The binder covers a mixed surface on an HNH nuclease domain-containing protein from Rhodobacterales: a helix displaying acidic and hydrophobic side chains, and a nearby loop with exposed backbone. The binder is a helical minibinder of 89 residues. Every structure and binding outcome here comes from computation rather than experiment.

Target sequence: MEWLPADMSDTSAEWWLDTFDNHAEALEQKVQSYLSQARVTSQGCRELGTQQCPARVQWRGQRMRVYQLIAWAEAGQVPLPKTVVRHLCNNRACINQQHLAIGTLAQNLFDQRQKRSDEINLNWTHR

Starting binder: SREAELKEAYRRARQALKEGKKEEALRIFRDLFEANGWGEAFRDVRRDLDQYFADVERAGPGNVEAQKKLRYAFMIKQQQRVVDLIAAE

The two are predicted to dock like this:
Amino acid sequence: MEWLPADMSDTSAEWWLDTFDNHAEALEQKVQSYLSQARVTSQGCRELGTQQCPARVQWRGQRMRVYQLIAWAEAGQVPLPKTVVRHLCNNRACINQQHLAIGTLAQNLFDQRQKRSDEINLNWTHR
Amino acid sequence: SREAELKEAYRRARQALKEGKKEEALRIFRDLFEANGWGEAFRDVRRDLDQYFADVERAGPGNVEAQKKLRYAFMIKQQQRVVDLIAAE
């Protein structure tokens, strides 16, 4: 039994509902500020921080990575249990919303397995 | 887009509940789910909405923080159903 209707306490989700209800303008301003600070790469990524240390934000008592802030702001949805932000570009420093997607934890693990398999096959073809 | 329309309907439902408009919220949820062939989900939404208003009444008009947490818990649960609907489309 993974989820029950009565399991309703999620402080991150409540923080996001409050943010959408009461701080929407400030959210948009923060998102645009981070996007303007990012370095644009030849592959269209917008990098802030590094892959080992993606940029972080602390705001109104919540701490998260900037790519998480941007992804959830773009989705207009609060985080649900077992959902994660994933990078379609496989660059953890990227905050480009076109390179971010919301997926389930199970989907994210499947995508990581597929990427590793593709990378192994590519390496063999170059040998 | 279809996904944008569904998300906007959910936002309008959230606003209606913030204003205490039970019948308006119910109408929006009916349009969201029943019109898209998700009648069983709508029955669950209606049951949850009835329970939410009962819980708000039990918390009392002076317990604003409890009422807010009840509203957020309800909306988080309904968001999962909206996400499931969008994924099926």

The binder's first and fourth helices make the contacts. Its Arg14 and Arg71 form salt bridges with target Asp21, and its Lys69 with target Glu14. Binder Tyr72 and Ile76 rest on the target helix, Gln79 and Gln80 lie along the loop, and Lys7 hydrogen-bonds to the backbone of target Ala75. Every change is made in the binder, on the running best.

## Positions 14 and 79

Do p.Arg14Glu and p.Gln79Lys raise predicted binding? They don't; they lower it, and no reliable pose emerges. Glutamate puts a negative charge where arginine paired with target Asp21, which probably causes repulsion. Gln79 had packed against target Gln77 and Val78 and hydrogen-bonded to the Val78 backbone, a fit that lysine may not reproduce.

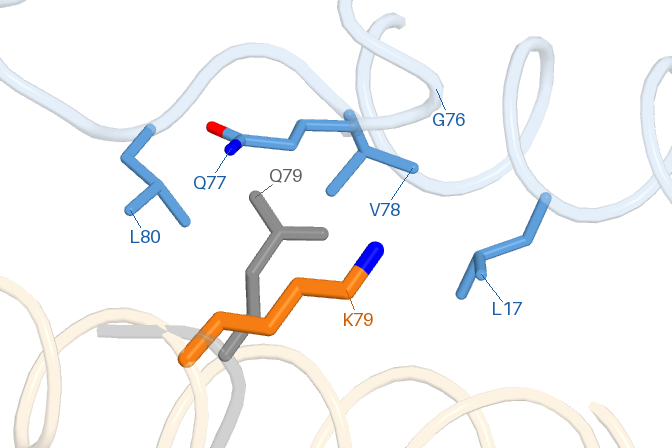
The p.Gln79Lys change, overlaid on the earlier pose near target Gln77, Val78 and Leu80, with the old side chain gray, the new one orange and target residues blue. Only one of the repeated predictions is pictured each time, with dashes for its possible hydrogen bonds; the text follows the consensus of the predictions, so the two can differ.

## Positions 69 and 79

Are p.Lys69Ile and p.Gln79Glu harmful or helpful? Harmful, the model suggests, and it cannot place the binder confidently. Isoleucine cannot keep the salt bridge to target Glu14. Glutamate has glutamine's shape but lacks its amide hydrogens, so it cannot donate a bond to the target's backbone. Either loss could be responsible.

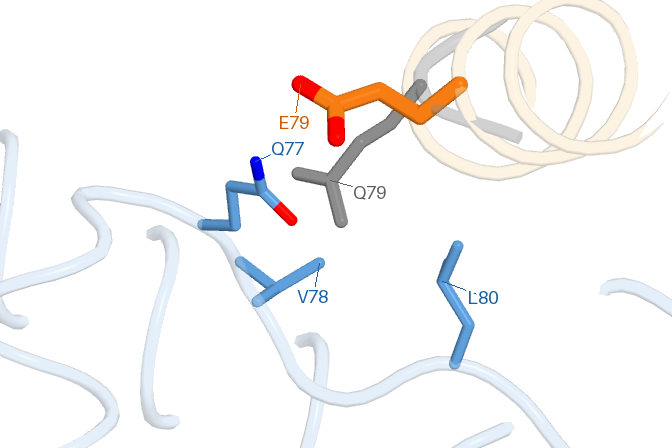
The p.Gln79Glu change, overlaid on the earlier pose beside target Gln77, Val78 and Leu80.

## Positions 18 and 72

In which direction do p.Lys18Gly and p.Tyr72Phe push predicted binding? Downward, leaving the pose uncertain. Lys18 only grazed target Asp21 and Asn22, but glycine may loosen the first helix. Phenylalanine keeps the ring that lay against target Glu14 and Leu17 while dropping its polar hydroxyl.

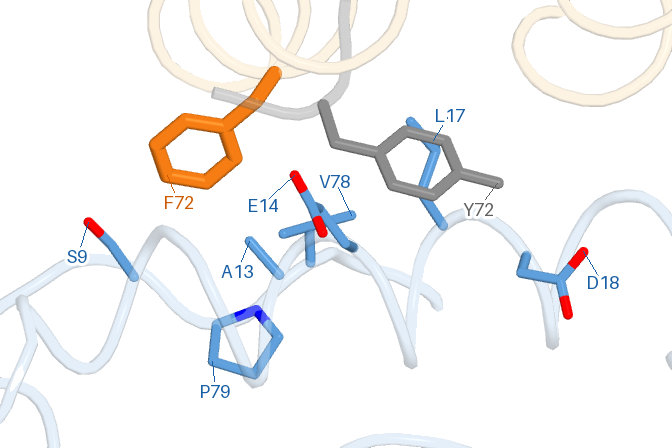
The p.Tyr72Phe change among target Ala13, Glu14, Leu17 and Asp18.

## Positions 72 and 79

Do p.Tyr72Met and p.Gln79Ala impair modelled binding? Yes, and no dependable pose is found. Methionine offers a flexible, nonpolar chain in place of the ring on target Glu14 and Leu17. Alanine has no side-chain donor for the backbone of target Val78, which may loosen the hold on the loop.

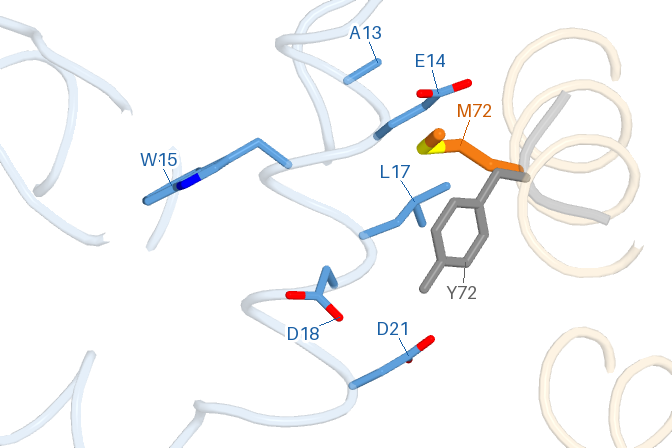
The p.Tyr72Met change, overlaid on the earlier pose near target Glu14, Leu17 and Asp18.

## Positions 7 and 72

Would swapping the running best for the p.Lys7Tyr and p.Tyr72Leu variant improve predicted binding? No, it is a setback, with an unresolved pose. Tyrosine replaces the flexible lysine that reached the backbone of target Ala75. Leucine, like phenylalanine and methionine, may be too greasy beside target Glu14, though each came with a second change.

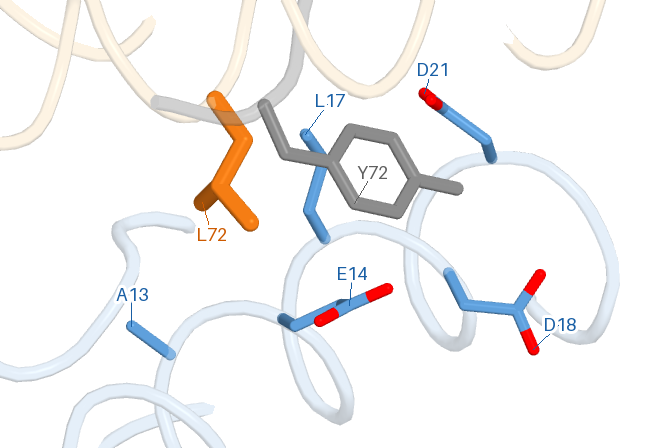
The p.Tyr72Leu change near target Glu14, Leu17 and Asp18.

## Positions 69 and 79 again

Do p.Lys69Tyr and p.Gln79Val give tighter, looser or the same binding? Looser, by prediction, and the placement is unreliable. Tyrosine has no positive charge for target Glu14, and valine no polar group for the Val78 backbone. The starting design remains the running best.

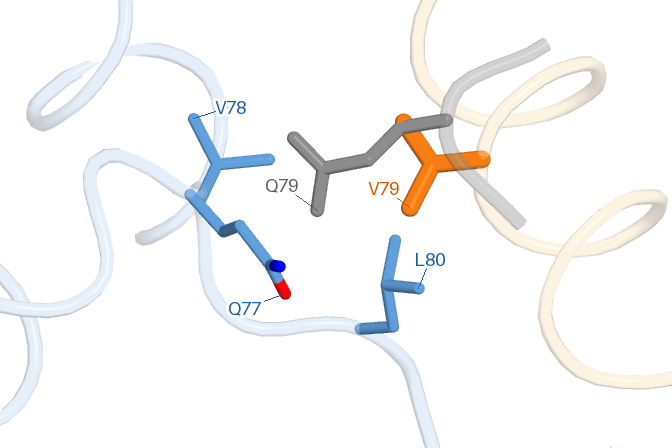
The p.Gln79Val change, overlaid on the earlier pose by target Gln77, Val78 and Leu80.

## Positions 3 and 72

Do p.Glu3Gln and p.Tyr72Asn raise predicted binding? They do, by a large margin, and both are carried forward. Glu3 had no steady contact, whereas Gln3 hydrogen-bonds to the backbone of target Glu74 and packs against Ala75. Asn72 keeps the contact with target Leu17 but leaves Glu14.

The pose shifts, and binder Lys7 gains a bond to the backbone of target Ala73 and contact with Gly76. The salt bridge from binder Lys69 disappears, as does Gln79's packing on target Val78. A small polar residue at 72 may allow this reseating, but the two changes cannot be credited separately.

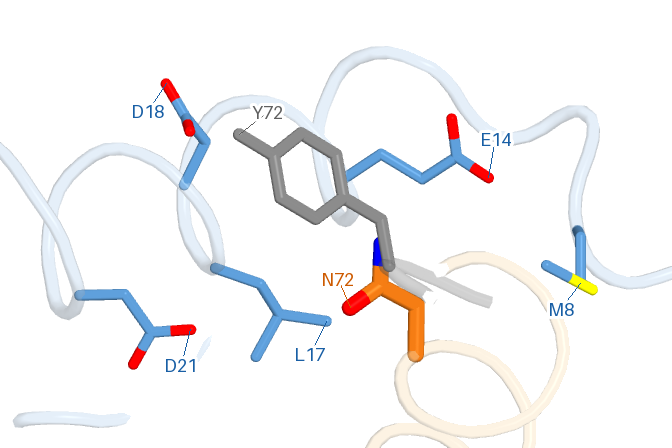
The p.Tyr72Asn change near target Glu14, Leu17 and Asp18.

## Positions 18 and 83

Are p.Lys18Arg and p.Val83Thr harmful or helpful? Very harmful, apparently: the prediction loses any firm pose. Lys18 had no steady contact, and arginine keeps its charge. Val83 packed against target Thr83, and trading a methyl for a hydroxyl may weaken that hydrophobic contact.

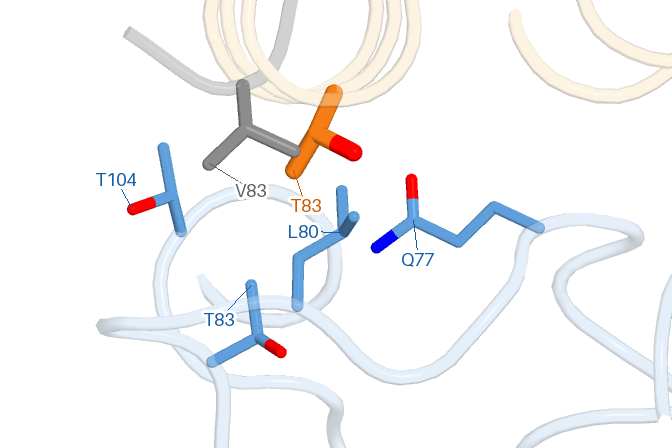
The p.Val83Thr change, overlaid on the earlier pose near target Leu80, Thr83 and Thr104.

## Positions 73 and 77

Which way do p.Ala73Trp and p.Lys77Arg push computed binding? Sharply downward. Neither original residue touched the target steadily, and Arg77 still does not. Trp73 now packs against target Leu4 and Met8, so the contacts do not explain the drop. Touching more of the target is no guarantee of a better design.

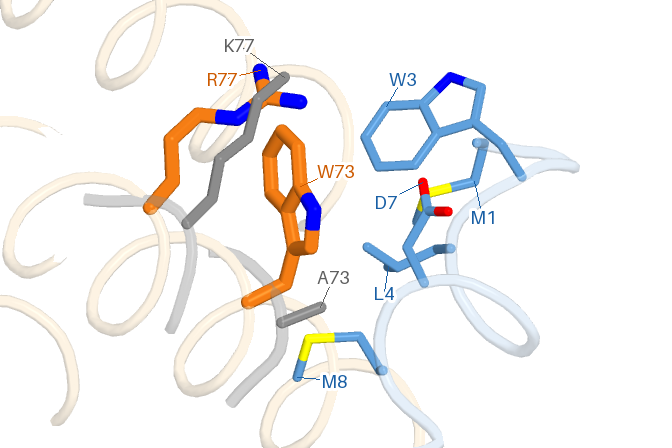
The p.Ala73Trp and p.Lys77Arg changes, with target Trp3, Leu4 and Met8.

## Positions 74 and 89

Do p.Phe74Met and p.Glu89His impair predicted binding? Yes, severely, and the pose becomes doubtful. Neither Phe74, in the fourth helix, nor Glu89, at the chain's end, had a steady target contact, so the interface offers no explanation. Phe74 may help support the binder's own fold.

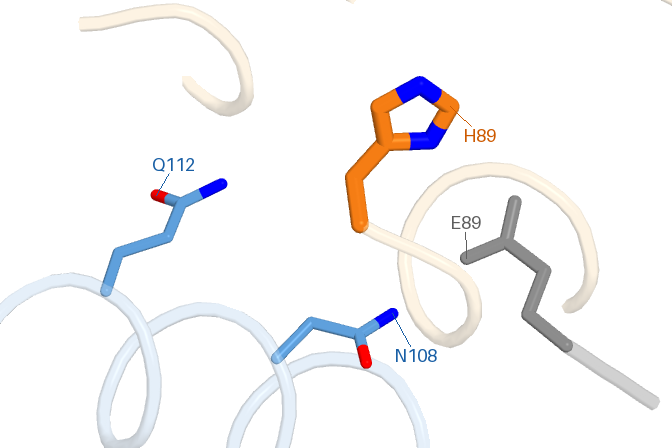
The p.Glu89His change, overlaid on the earlier pose near target Asn108 and Gln112.

## Positions 68 and 76

Would adopting p.Lys68Asn and p.Ile76Leu improve modelled binding? No, it is a major setback, without a trustworthy pose. Lys68 brushed target Asp18, and asparagine is shorter and uncharged. Ile76 sat on target Ala13 and Leu17; leucine is similarly hydrophobic but branches differently, which may spoil the fit.

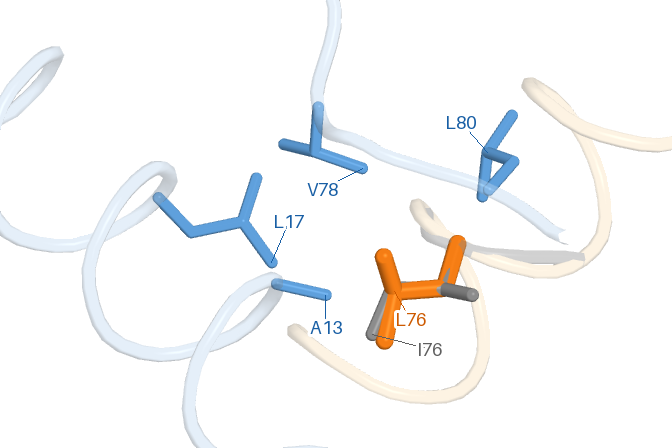
The p.Ile76Leu change, overlaid on the earlier pose against target Ala13 and Leu17.

## Positions 70 and 83

What is the verdict on p.Leu70Lys and p.Val83Tyr: tighter, looser or the same? Tighter, as predicted binding goes, and both join the running best. Tyr83 keeps valine's contact with target Thr83, adds packing on Leu80 and hydrogen-bonds to Gln77. The pose shifts, and binder Gln79 now packs against target Val78 and Leu80. Position 70 makes no steady contact before or after, so the ring is the likelier cause.

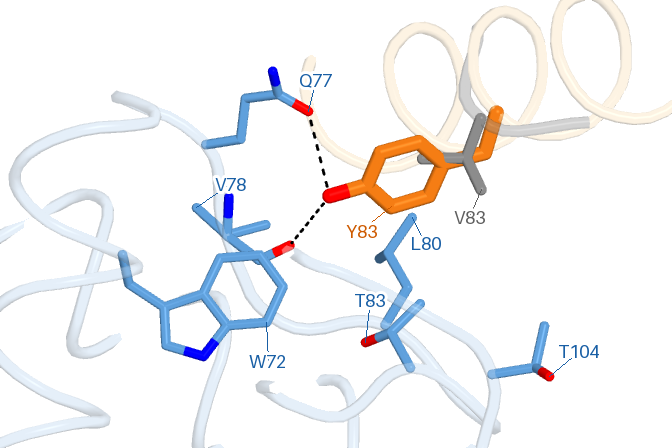
The p.Val83Tyr change among target Gln77, Leu80 and Thr83.

## Positions 68 and 83

Do p.Lys68Met and p.Tyr83Lys raise predicted binding? They don't; they lower it greatly, and no convincing pose remains. In the running best, Lys68 forms a salt bridge with target Asp18, which neutral methionine cannot make. Lysine at 83 lacks the flat ring that covered target Leu80 and Thr83. Both losses plausibly matter.

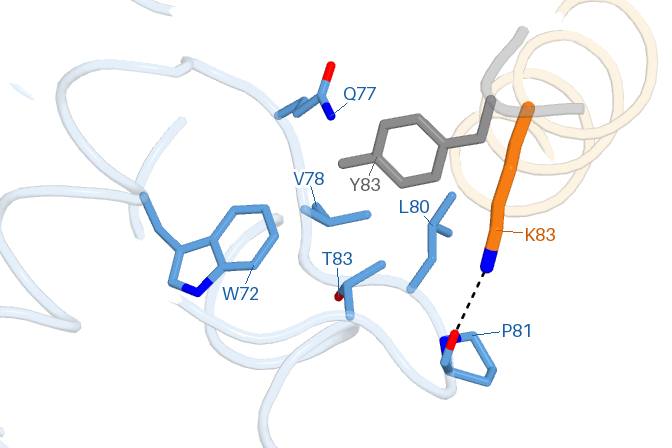
The p.Tyr83Lys change near target Gln77, Leu80 and Thr83.

## Positions 79 and 80

Are p.Gln79Val and p.Gln80Leu harmful or helpful? Strongly harmful, according to the model. As the pose shifts, Val79 retains only target Gln77, losing the packing on Val78 and Leu80 and the bond to the Val78 backbone. Binder residue 80 moves from target Leu80 to Pro81. The loop seems to need hydrogen bonding as well as packing.

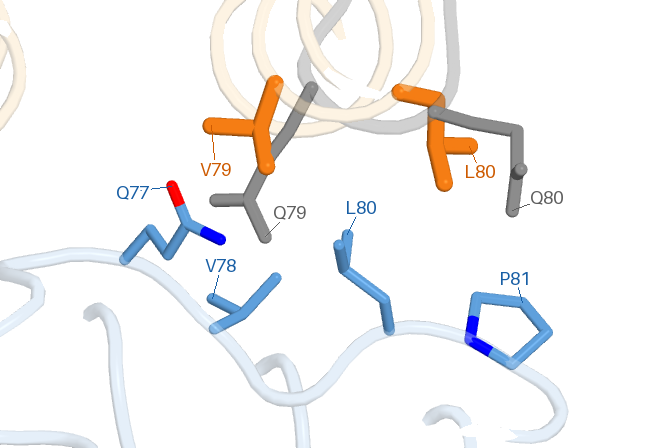
The p.Gln79Val and p.Gln80Leu changes along target Gln77, Val78, Leu80 and Pro81.

## Positions 3 and 68

In which direction do p.Gln3Leu and p.Lys68Met push expected binding? Far downward. Leu3 keeps glutamine's contact with target Ala75 and adds Phe110, but Met68 loses the salt bridge and has no steady partner. In the shifted pose, binder Ile86 meets target Leu109 while binder Gln79 leaves target Leu80. The new hydrophobic contacts apparently fail to offset the losses.

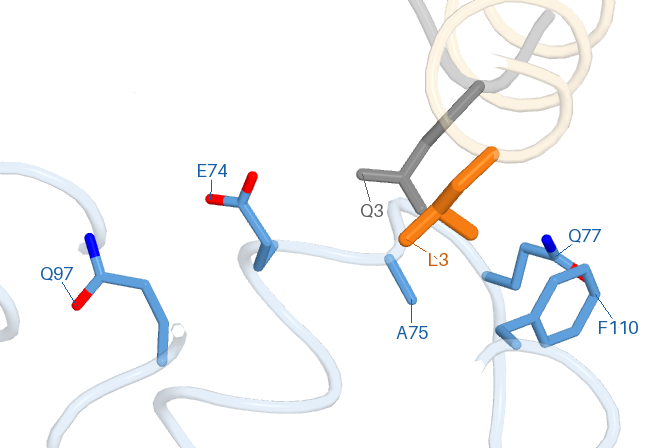
The p.Gln3Leu change near target Glu74, Ala75 and Phe110.

## Positions 46 and 83

Do p.Arg46Lys and p.Tyr83Trp impair predicted binding? No, they improve it, and both are kept. Trp83 preserves tyrosine's hydrogen bond to target Gln77 and its packing on Leu80 and Thr83, and also reaches the strand residues Ile102, Gly103 and Thr104. Position 46, in the third helix, has no steady contact either way, so the broader ring probably explains the gain.

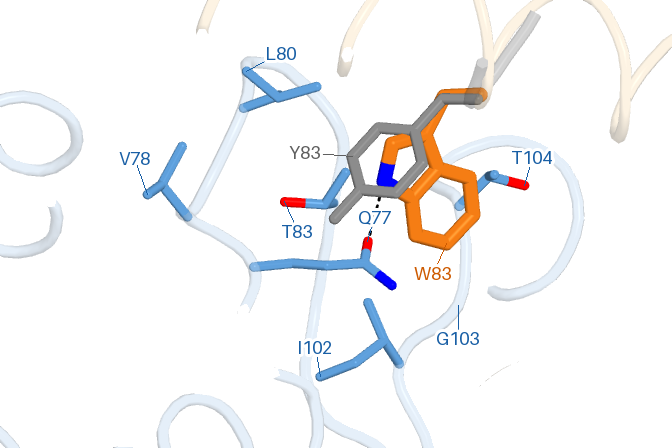
The p.Tyr83Trp change against target Gln77, Leu80, Thr83, Ile102, Gly103 and Thr104.

## Positions 3 and 9

Would swapping the running best for the p.Gln3Glu and p.Ala9Phe variant improve predicted binding? No, it is a lateral move, and neither change is kept. Glu3 gives up target Ala75 and only skims Leu109, Gln112 and Arg113, while position 9 stays off the interface. Binder Trp83 gains contact with target Trp72, and binder Gln79 loses its packing on target Val78. Glutamine at 3 therefore looks dispensable in this background.

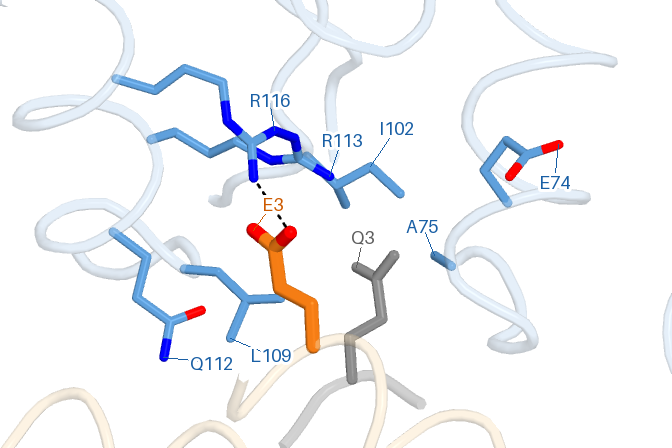
The p.Gln3Glu change near target Ala75, Leu109, Gln112 and Arg113.

## What the target asks of a binder

The best design carries p.Glu3Gln, p.Arg46Lys, p.Leu70Lys, p.Tyr72Asn and p.Val83Trp. Its modelled interface is confident, and it is predicted to bind far better than the start.

Final binder: SRQAELKEAYRRARQALKEGKKEEALRIFRDLFEANGWGEAFRDVKRDLDQYFADVERAGPGNVEAQKKKRNAFMIKQQQRVWDLIAAE

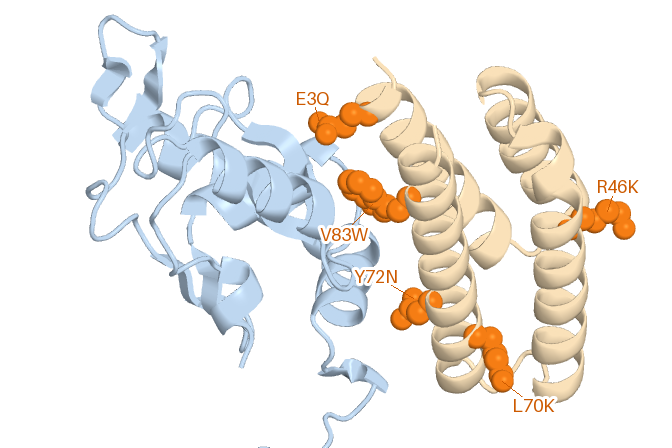
The whole final complex, with the target pale blue, the binder pale orange and side chains that differ from the start as orange spheres.

Along the target helix, the predictions favor positive charges at binder positions 14 and 68, facing Asp21 and Asp18, with Ile76 on Ala13 and Leu17 and a small polar Asn72 beside it. Along the loop, they favor hydrogen-bond donors: binder Lys7 for the backbone of target Ala73 and Glu74, and binder Gln79 for that of Val78. Binder Tyr10 and Gln80 add packing on target Gln77 and Leu80. Position 83 does best with a large aromatic that can also hydrogen-bond, ideally tryptophan, spanning the loop and strands.

Since changes always came in pairs, each preference is an inference. The predictions argue against replacing Gln79, removing the positive charge at 14 or 68, putting a purely hydrophobic side chain at 72 or threonine or lysine at 83, and assuming that a conservative swap or a residue outside the interface is safe.